# Antibody Fv design against a PadR family regulator

The target is a PadR family transcriptional regulator from Halobacteria.

Target sequence: MRSDLSAAEVHELRQDVSKFQTRILEILAEEDRYGLAVKRELEDYYGEKVNHGRLYPNLDGLIDYGLVEKSQLDRRTNNYELTDAGRAFVENDLEWQNSHANEDNGGGE

Starting Fv, with heavy chain (HC) and light chain (LC) each numbered sequentially: VH: QVQLVQSGAEVRKPGASVKVSCKASGDSFSDYVYSWVRQAPGQGLEWMGGIYPISGSTNYAQAFQGRVTITANESTSTAYMELSSLRSEDTAIYYCARGNRSHFVAAYWGAGTLVTVSS VL: DIQMTQSPSTLSASIGDRVTITCRASEGISSFLAWYQQKPGKAPKLLIYKASNLYSGAPSRFSGSGSGTDFTLTISSLQPDDFATYYCQQYRTGPFTFGGGTKLEIK

In silico complex, binder last:
């Protein structure tokens, strides 16, 4: 894919990308991960087990959105990473969160 | 700093088997994919197969299917490649290589093990 | 297994030249393509991953481009240290096959 998602497409995806998927994108923003490593990090975050039936459809959804792509050793071992669009999406979301989490984000008007 | 230390050179007769080891230092052994790549004299690189030790998943190139077995021992941080039914064409340098936590690409390489098959 | 076709197999060039080496995959591999440099008697070194990302410690005169099936490695100004053999490798789907190599020689 030679182009990133447009700003309008990013805004639309904010409505469609779930909280669960947002955590996956954040995990991948730090480092590409094998599926089992994504699973372990989510389990650490939530404090409970994350089953295959939830994880992999959500990863596939992120691939369908163009935010994640994968490579594989075999059927069982997949590596997941952000696309350029996925990285832009995460960076935009982080900026938005920071602007609202800081006490002076609206105060300089 | 990651090091991949391979076992020493081997000489075998046609029809025999050889097992080459690759001891990894550094980070968690099982978190990475380990690959075996060979290079016959004057020839290019040939990917033989790989293993993800945490799951035991393996993949072998079609040319080696049925003759190669790749294994890993977590307690010794060592990957192994065994090639059976050796032929003179199997004379080559055999490299082990490790992926990065982020990629399947071979970021780290052993120095290679020369295996000579002669009648 | 995905076949990787490199061209040319041998390339002669002079110091300071701009050099391009191509690699073609038998099916789409997205951008899951790596480039390696190998000097005689040594293990290969990773130069580029994900088609265009320069690996840590690789010289900035190396660049990669392409996606899908067609990929290019470029050396912007050839240096003496660059005379070596170069290999592409796809890593989208195992087996992670290599191209046949391109030997870069001094003219």
């Amino acid at each position: 894919m030679r182009s990133d998602l447009s700003a309008a497409e990013v805004h639309e995806l904010r409505q469609d990308v779930s909280k669960f998927q947002t955590r996956i994108l954040e995990i991948l923003a730090e480092e590409d991960r094998y599926g089992l490593a994504v699973k372990r990090e989510l389990e650490d975050y939530y404090g409970e087990k994350v089953n295959h039936g939830r994880l992999y459809p959500n990863l596939d959804g992120l691939i369908d959105y163009g935010l994640v792509e994968k490579s594989q050793l075999d059927r069982r071992t997949n590596n997941y990473e952000l696309t350029d669009a996925g990285r832009a999406f995460v960076e935009n979301d982080l900026e938005w969160q920071n602007s609202h989490a800081n006490e002076d984000n609206g105060g300089g008007e | 700093q990651v090091q991949l230390v391979q076992s020493g050179a081997e000489v075998r007769k046609p029809g025999a088997s050889v097992k080459v080891s690759c001891k990894a230092s550094g980070d968690s052994f099982s978190d990475y994919v380990y690959s075996w790549v060979r290079q016959a004299p004057g020839q290019g690189l040939e990917w033989m197969g790989g293993i993800y030790p945490i799951s035991g998943s393996t993949n072998y190139a079609q040319a080696f299917q049925g003759r190669v077995t790749i294994t890993a021992n977590e307690s010794t941080s060592t990957a192994y490649m065994e090639l059976s039914s050796l032929r003179s064409e199997d004379t080559a340098i055999y490299y082990c290589a490790r992926g990065n936590r982020s990629h399947f690409v071979a970021a780290y390489w052993g120095a290679g093990t020369l295996v000579t098959v002669s009648s | 297994d995905i076949q990787m076709t490199q061209s040319p197999s041998t390339l002669s060039a002079s110091i300071g030249d701009r050099v391009t080496i191509t690699c073609r995959a038998s099916e789409g591999i997205s951008s899951f393509l790596a480039w390696y440099q190998q000097k005689p008697g040594k293990a290969p070194k990773l130069l580029i991953y994900k088609a265009s990302n320069l690996y840590s410690g690789a010289p900035s005169r190396f660049s990669g481009s392409g996606s899908g099936t067609d990929f290019t490695l470029t050396i912007s100004s050839l240096q003496p240290d660059d005379f070596a053999t170069y290999y592409c490798q796809q890593y989208r789907t195992g087996p992670f096959t290599f191209g046949g190599g391109t030997k870069l020689e001094i003219k």

All structures and effects on binding described here come from a prediction model, not from laboratory tests.

## Mutant 1

Owing to HC G50F, I54L and F104V with LC R92K, the complex is predicted to weaken greatly. In the parent, HC F104 in CDR-H3 lies against target Y34, S71 to L73 and T77 to N79, and LC R92 makes a backbone hydrogen bond with Q72. HC G50 and I54 only graze the target.

The mutant cannot be placed reliably, so its contacts are unknown. Valine may be too short for position 104, or a ring at HC 50 may crowd target L73. The parent stays.

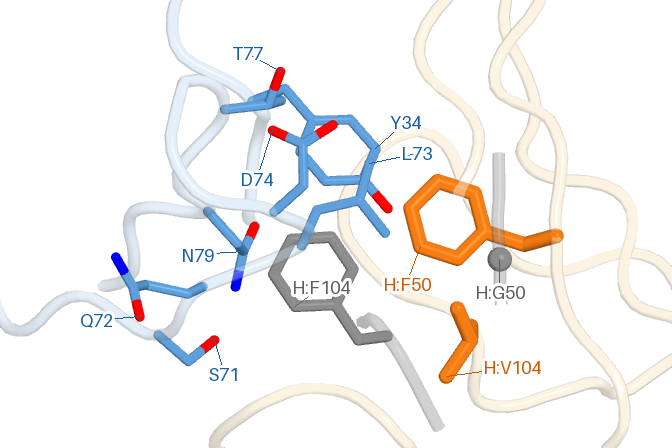
HC F104V and G50F near target Y34, S71 and L73, with old side chains gray, new ones orange and target residues blue. Here and below, any dashes link polar atoms that lie close in one sampled model; only those that persist from model to model count as bonds in the text.

## Mutant 2

The HC S57N, LC R92S form of the binder is predicted to grip the target less tightly. HC N57 in CDR-H2 keeps serine's hydrogen bond to target T77 and adds packing against D74. LC S92 in CDR-L3 keeps the backbone bond with Q72. These contacts do not explain the decline, and neither substitution is kept.

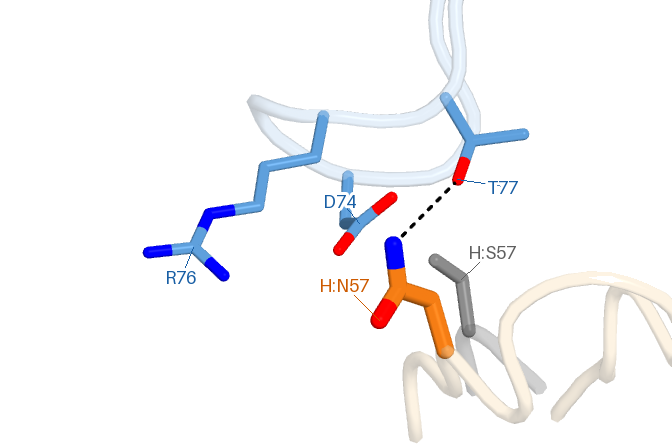
HC S57N beside target D74, R76 and T77.

## Mutant 3

Scoring HC I51F with N59H suggests essentially unchanged binding to the target. Either residue at HC 51 only brushes target L73. HC H59 still packs against L73 but lacks asparagine's hydrogen bond to its backbone.

HC S55 gains a hydrogen bond to target T77, while HC V33 loses its packing on L73 and HC D31 loses its salt bridge to R40. Those lost contacts seem dispensable or compensated here. The parent is retained.

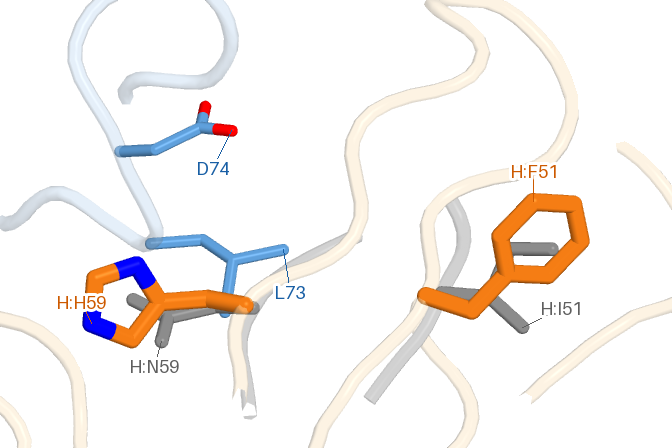
HC N59H and I51F near target L73 and D74.

## Mutant 4

With HC Y52F, S55H and T58V plus LC S30T, the binder appears in the model to bind about as tightly as the parent. HC F52 covers target Y34 and T77 as tyrosine does, suggesting that the hydroxyl matters little. HC H55 trades a backbone hydrogen bond with R76 for a bond to T77, and HC 58 remains peripheral.

LC T30 gives up serine's hydrogen bond to target E69, and the salt bridge from HC D31 to R40 disappears again. Nothing is carried forward.

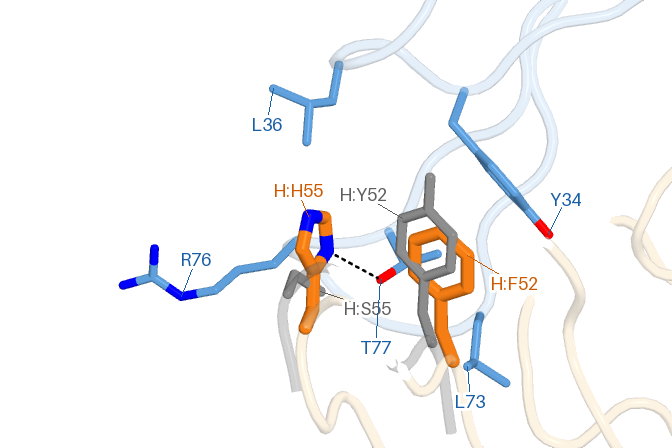
HC Y52F and S55H near target Y34, R76 and T77.

## Mutant 5

From what the model says, combining HC S102D with LC F32V, K50R and Y91R likely diminishes binding. HC S102 hydrogen bonds to target E31, packs on D32 and makes a backbone bond to N79. Aspartate loses these contacts, plausibly repelled by the acidic loop.

LC F32 spans target E69, K70, S71 and E81, whereas valine reaches only E69. LC R50 pairs with E81 and D84 instead of E69 and E81, and LC R91 gains a backbone bond to S71. HC F104 shifts away from Y34 and Q72 toward E69, K70 and Y80, and the R40 salt bridge breaks. The parent stands.

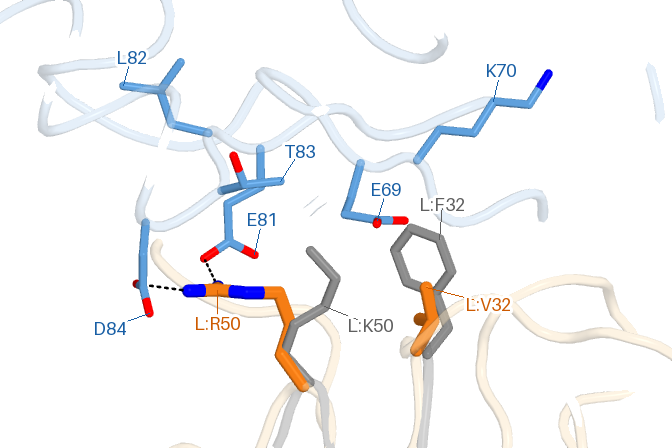
LC K50R and F32V near target E69, E81 and D84, with the old binder laid onto the new pose.

## Mutant 6

With HC S102A and LC F96M, the binder may well bind less avidly, according to the prediction. HC A102 packs on target D32 and R33 but has no hydroxyl to offer E31, and the backbone bond to N79 also goes. LC M96 keeps the ring's contact with L73 but not with Q72, and HC V33 slips off L73. Any of these losses could contribute. Both substitutions are dropped.

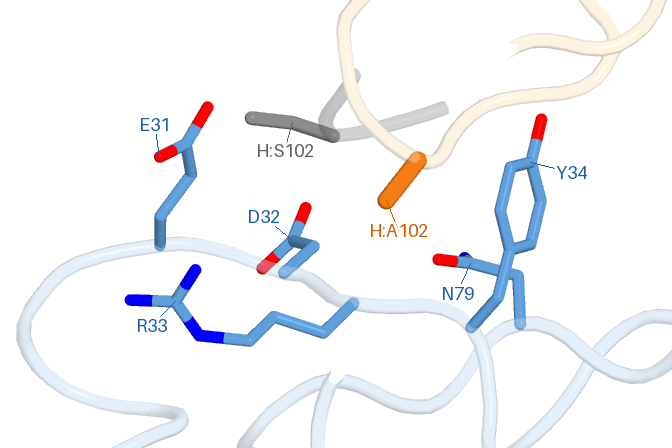
HC S102A beside target E31, D32, R33 and N79.

## Mutant 7

Owing to HC I54A and S55T with LC F32Y and R92K, the modelled complex strengthens. LC Y32 in CDR-L1 preserves the packing across target E69, K70, S71 and E81, and adds a hydrogen bond to E81, whose carboxylate suits a tyrosine hydroxyl. LC K92 keeps the backbone bond with Q72 and adds a hydrogen bond to the K70 backbone.

HC A54 remains marginal, and HC T55 loses the backbone bond to target R76. The new LC bonds are a plausible source of the gain, though neither is tested alone. This mutant becomes the parent.

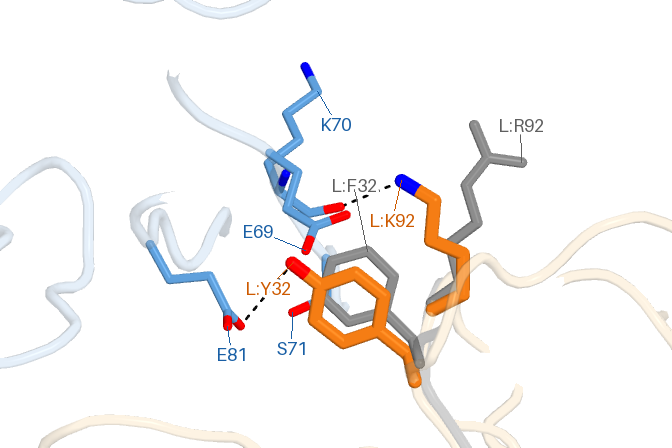
LC F32Y and R92K against target E69, K70, S71 and E81.

## Mutant 8

The HC D31E, LC F96Y form is expected to hold the target less tightly. Glutamate in CDR-H1 keeps the charge but loses the salt bridge to target R40. LC Y96 retains packing on Q72 and L73 and adds hydrogen bonds to their backbones, while LC T93 gains contact with Q72.

Mutants 3 and 4 lose the same salt bridge without evident cost, so that alone is a weak explanation. Burying a hydroxyl at LC 96 may cost more than its bonds return. The parent stays.

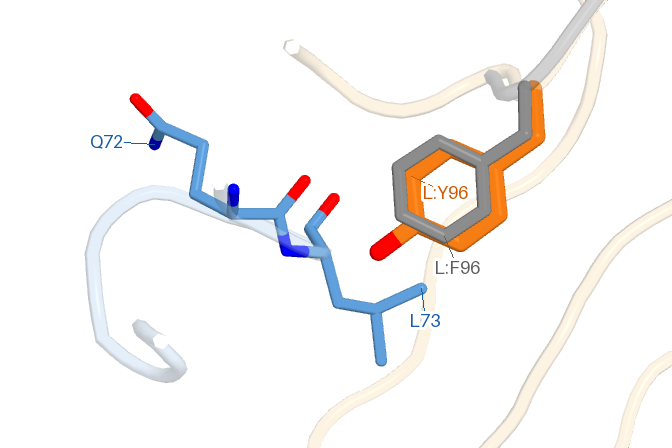
LC F96Y beside target Q72 and L73.

## Mutant 9

Scoring HC G99A with N100G suggests better binding to the target. HC G99 has no stable contact, and alanine only skims target Y34. HC 100 bonds to Y34 through its backbone, so glycine preserves that bond, and HC H103 gains another backbone bond to Y34.

Moving the flexible glycine by one position may let CDR-H3 settle more comfortably around this tyrosine. Both substitutions enter the parent.

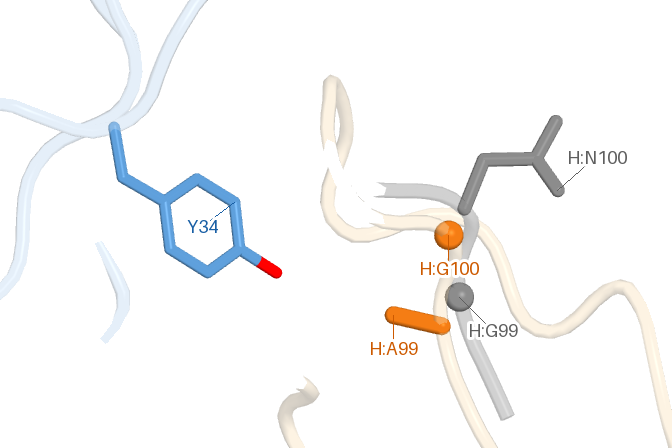
HC N100G and G99A beside target Y34.

## Mutant 10

With HC G100L and LC Y32W, the modelled binder appears to bind far less tightly. LC W32 covers the same target residues as tyrosine but exchanges the E81 hydrogen bond for one to the K70 backbone. LC Y91 gains a backbone bond to S71.

HC L100 keeps its backbone bond to target Y34, yet HC H103 loses its own, HC V33 comes off Y34, and HC S102 stops packing on E31. Extra bulk at either substituted site may displace the loops. The parent is unchanged.

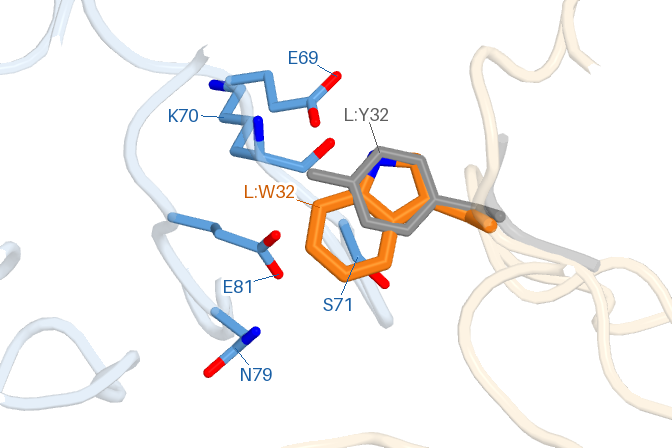
LC Y32W near target E69, K70, S71 and E81.

## Mutant 11

According to the model, HC Y52L with R101P likely has little effect on binding. HC L52 still packs on target Y34 but no longer reaches T77. HC R101 only grazes E31 and Y34, so proline removes little direct contact.

HC V33 loses its packing on target Y34 and L73, and HC G100 loses its bond to Y34. New hydrogen bonds from HC S57 to T77 and from the HC H103 backbone to D32 may compensate. The parent is kept.

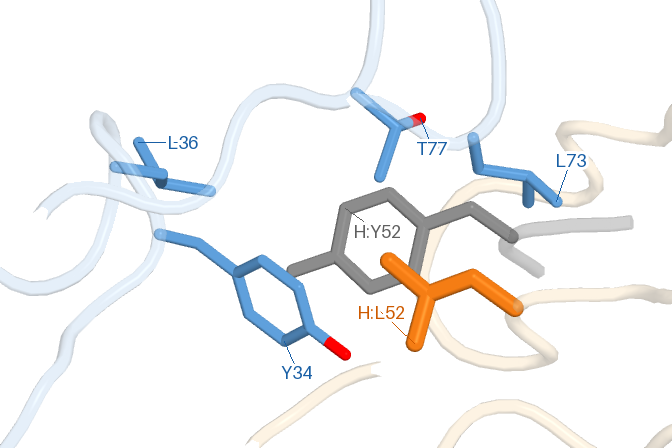
HC Y52L near target Y34, L36, L73 and T77.

## Mutant 12

With HC F104L and LC S30P, the prediction is that the binder may well bind more avidly. HC L104 retains target Y34, S71, Q72 and N79 while releasing T77 and N78. LC P30 gives up the hydrogen bond to E69, and HC V33 gains a backbone bond to Y34.

The gain comes despite fewer contacts at both substituted sites. Leucine may fit more easily, or proline may stiffen CDR-L1. Both are carried forward.

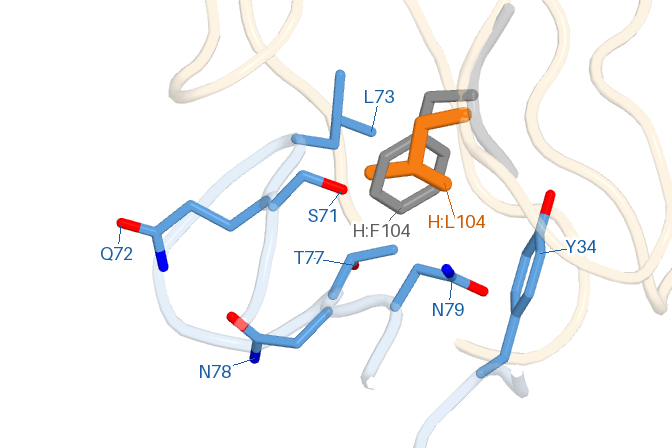
HC F104L among target Y34, S71, Q72, T77, N78 and N79.

## Mutant 13

Owing to the reversions HC T55S and LC Y32F, the predicted complex weakens. LC F32 keeps all of tyrosine's packing but cannot hydrogen bond to target E81. HC 55 is peripheral with either side chain. HC S57 gains a bond to T77, and HC Y52 loses contact with L36.

Together with mutant 7, this points to the LC Y32 hydroxyl, although HC 55 changes in both comparisons. The parent stays.

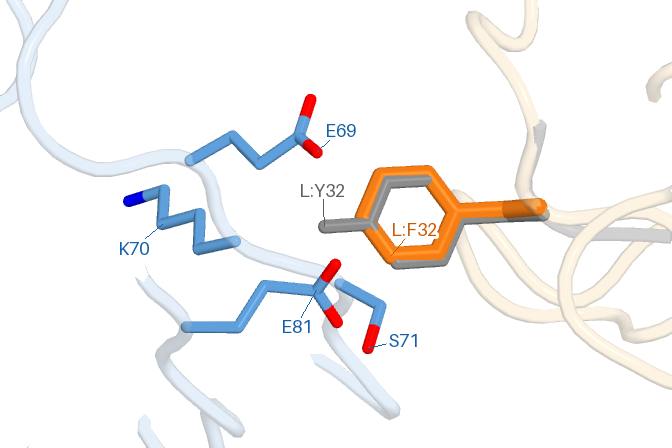
LC Y32F against target E69, K70, S71 and E81.

## Mutant 14

The form carrying HC Y52L and S102R with LC K50H and K92S is predicted to grip the target much less tightly. HC R102 packs only on target D32, losing serine's contacts with E31 and N79. Its charge complements the acidic loop, so size may be the obstacle.

LC H50 in CDR-L2 replaces salt bridges to target E69 and E81 with a hydrogen bond to E69, and LC S92 loses the bond to K70. HC L52 keeps T77 but leaves Y34 and L36, while HC V33 stops packing on Y34 and HC G100 loses its bond there. The losses span both chains, and nothing is adopted.

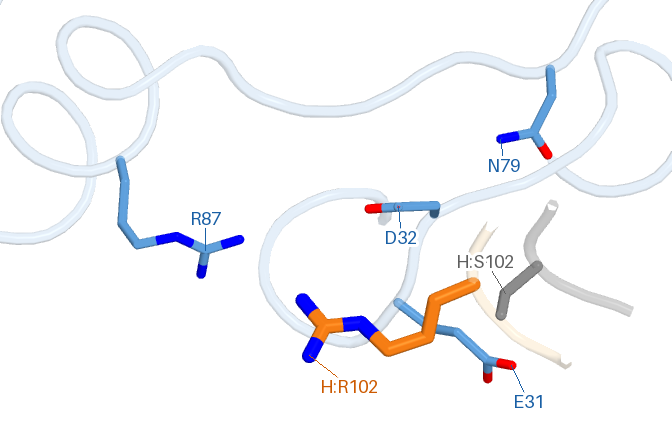
HC S102R near target E31, D32 and N79.

## Mutant 15

Scoring HC H103R with L104F suggests poorer binding to the target. Where histidine makes only light contact, HC R103 forms a salt bridge with target E31, bonds to the D32 backbone and packs on Y34 and N79. HC F104 extends its packing to L73, T77 and N78.

However, HC V33 and G100 both lose their backbone bonds to target Y34, and HC Y52 loses L36. The larger side chains may gain their contacts at the expense of the fit around Y34. The parent stands.

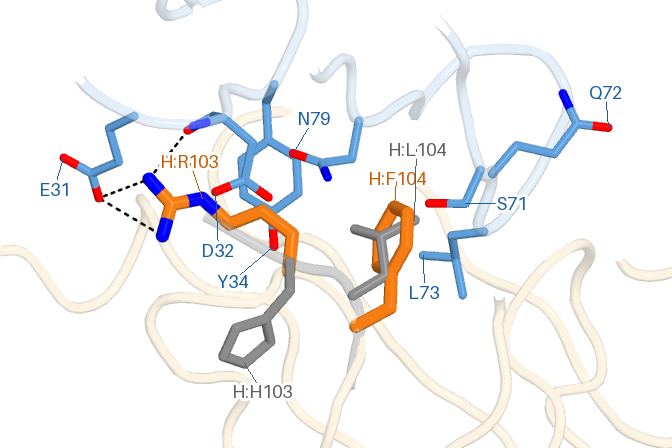
HC L104F and H103R near target E31, D32, Y34, L73 and N79.

## Final design

Mutant 12 is the best overall, with a confidently modelled interface and far better predicted binding than the start. It carries HC I54A, S55T, G99A, N100G and F104L, and LC S30P, F32Y and R92K.

Final sequence: VH: QVQLVQSGAEVRKPGASVKVSCKASGDSFSDYVYSWVRQAPGQGLEWMGGIYPATGSTNYAQAFQGRVTITANESTSTAYMELSSLRSEDTAIYYCARAGRSHLVAAYWGAGTLVTVSS VL: DIQMTQSPSTLSASIGDRVTITCRASEGIPSYLAWYQQKPGKAPKLLIYKASNLYSGAPSRFSGSGSGTDFTLTISSLQPDDFATYYCQQYKTGPFTFGGGTKLEIK

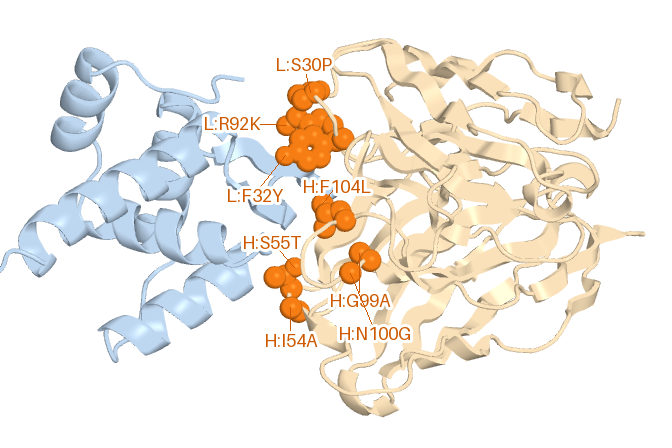
The final complex, with the target pale blue, the binder pale orange and side chains that differ from the start as orange spheres.

## What the target wants

The predictions favor a close fit around target Y34, with backbone hydrogen bonds from HC V33 and G100 and packing from HC V33, Y52 and L104. Target L73 takes hydrophobic contact from HC V33, HC W47 and LC F96, plus a backbone bond from HC N59. Beside the acidic E31 and D32, a small polar serine is preferred at HC 102, next to the salt bridge from HC R101 to E31.

Along the target's strands, the predictions favor LC K50 to pair with E69 and E81, and LC Y32 for a ring that also donates a hydrogen bond. LC K92 reaches the K70 backbone, and the backbones of LC 92 and 94 pair with Q72. HC 52, LC 30 and the salt bridge from HC D31 to R40 appear more forgiving.

Every substitution is tested in combination, so individual preferences remain inferences. The predictions argue against replacing HC S102, LC K50 or LC F96, against serine at LC 92, and against valine or tryptophan at LC 32. They also disfavor added bulk in CDR-H3 that disturbs the fit around target Y34, even when it brings new contacts.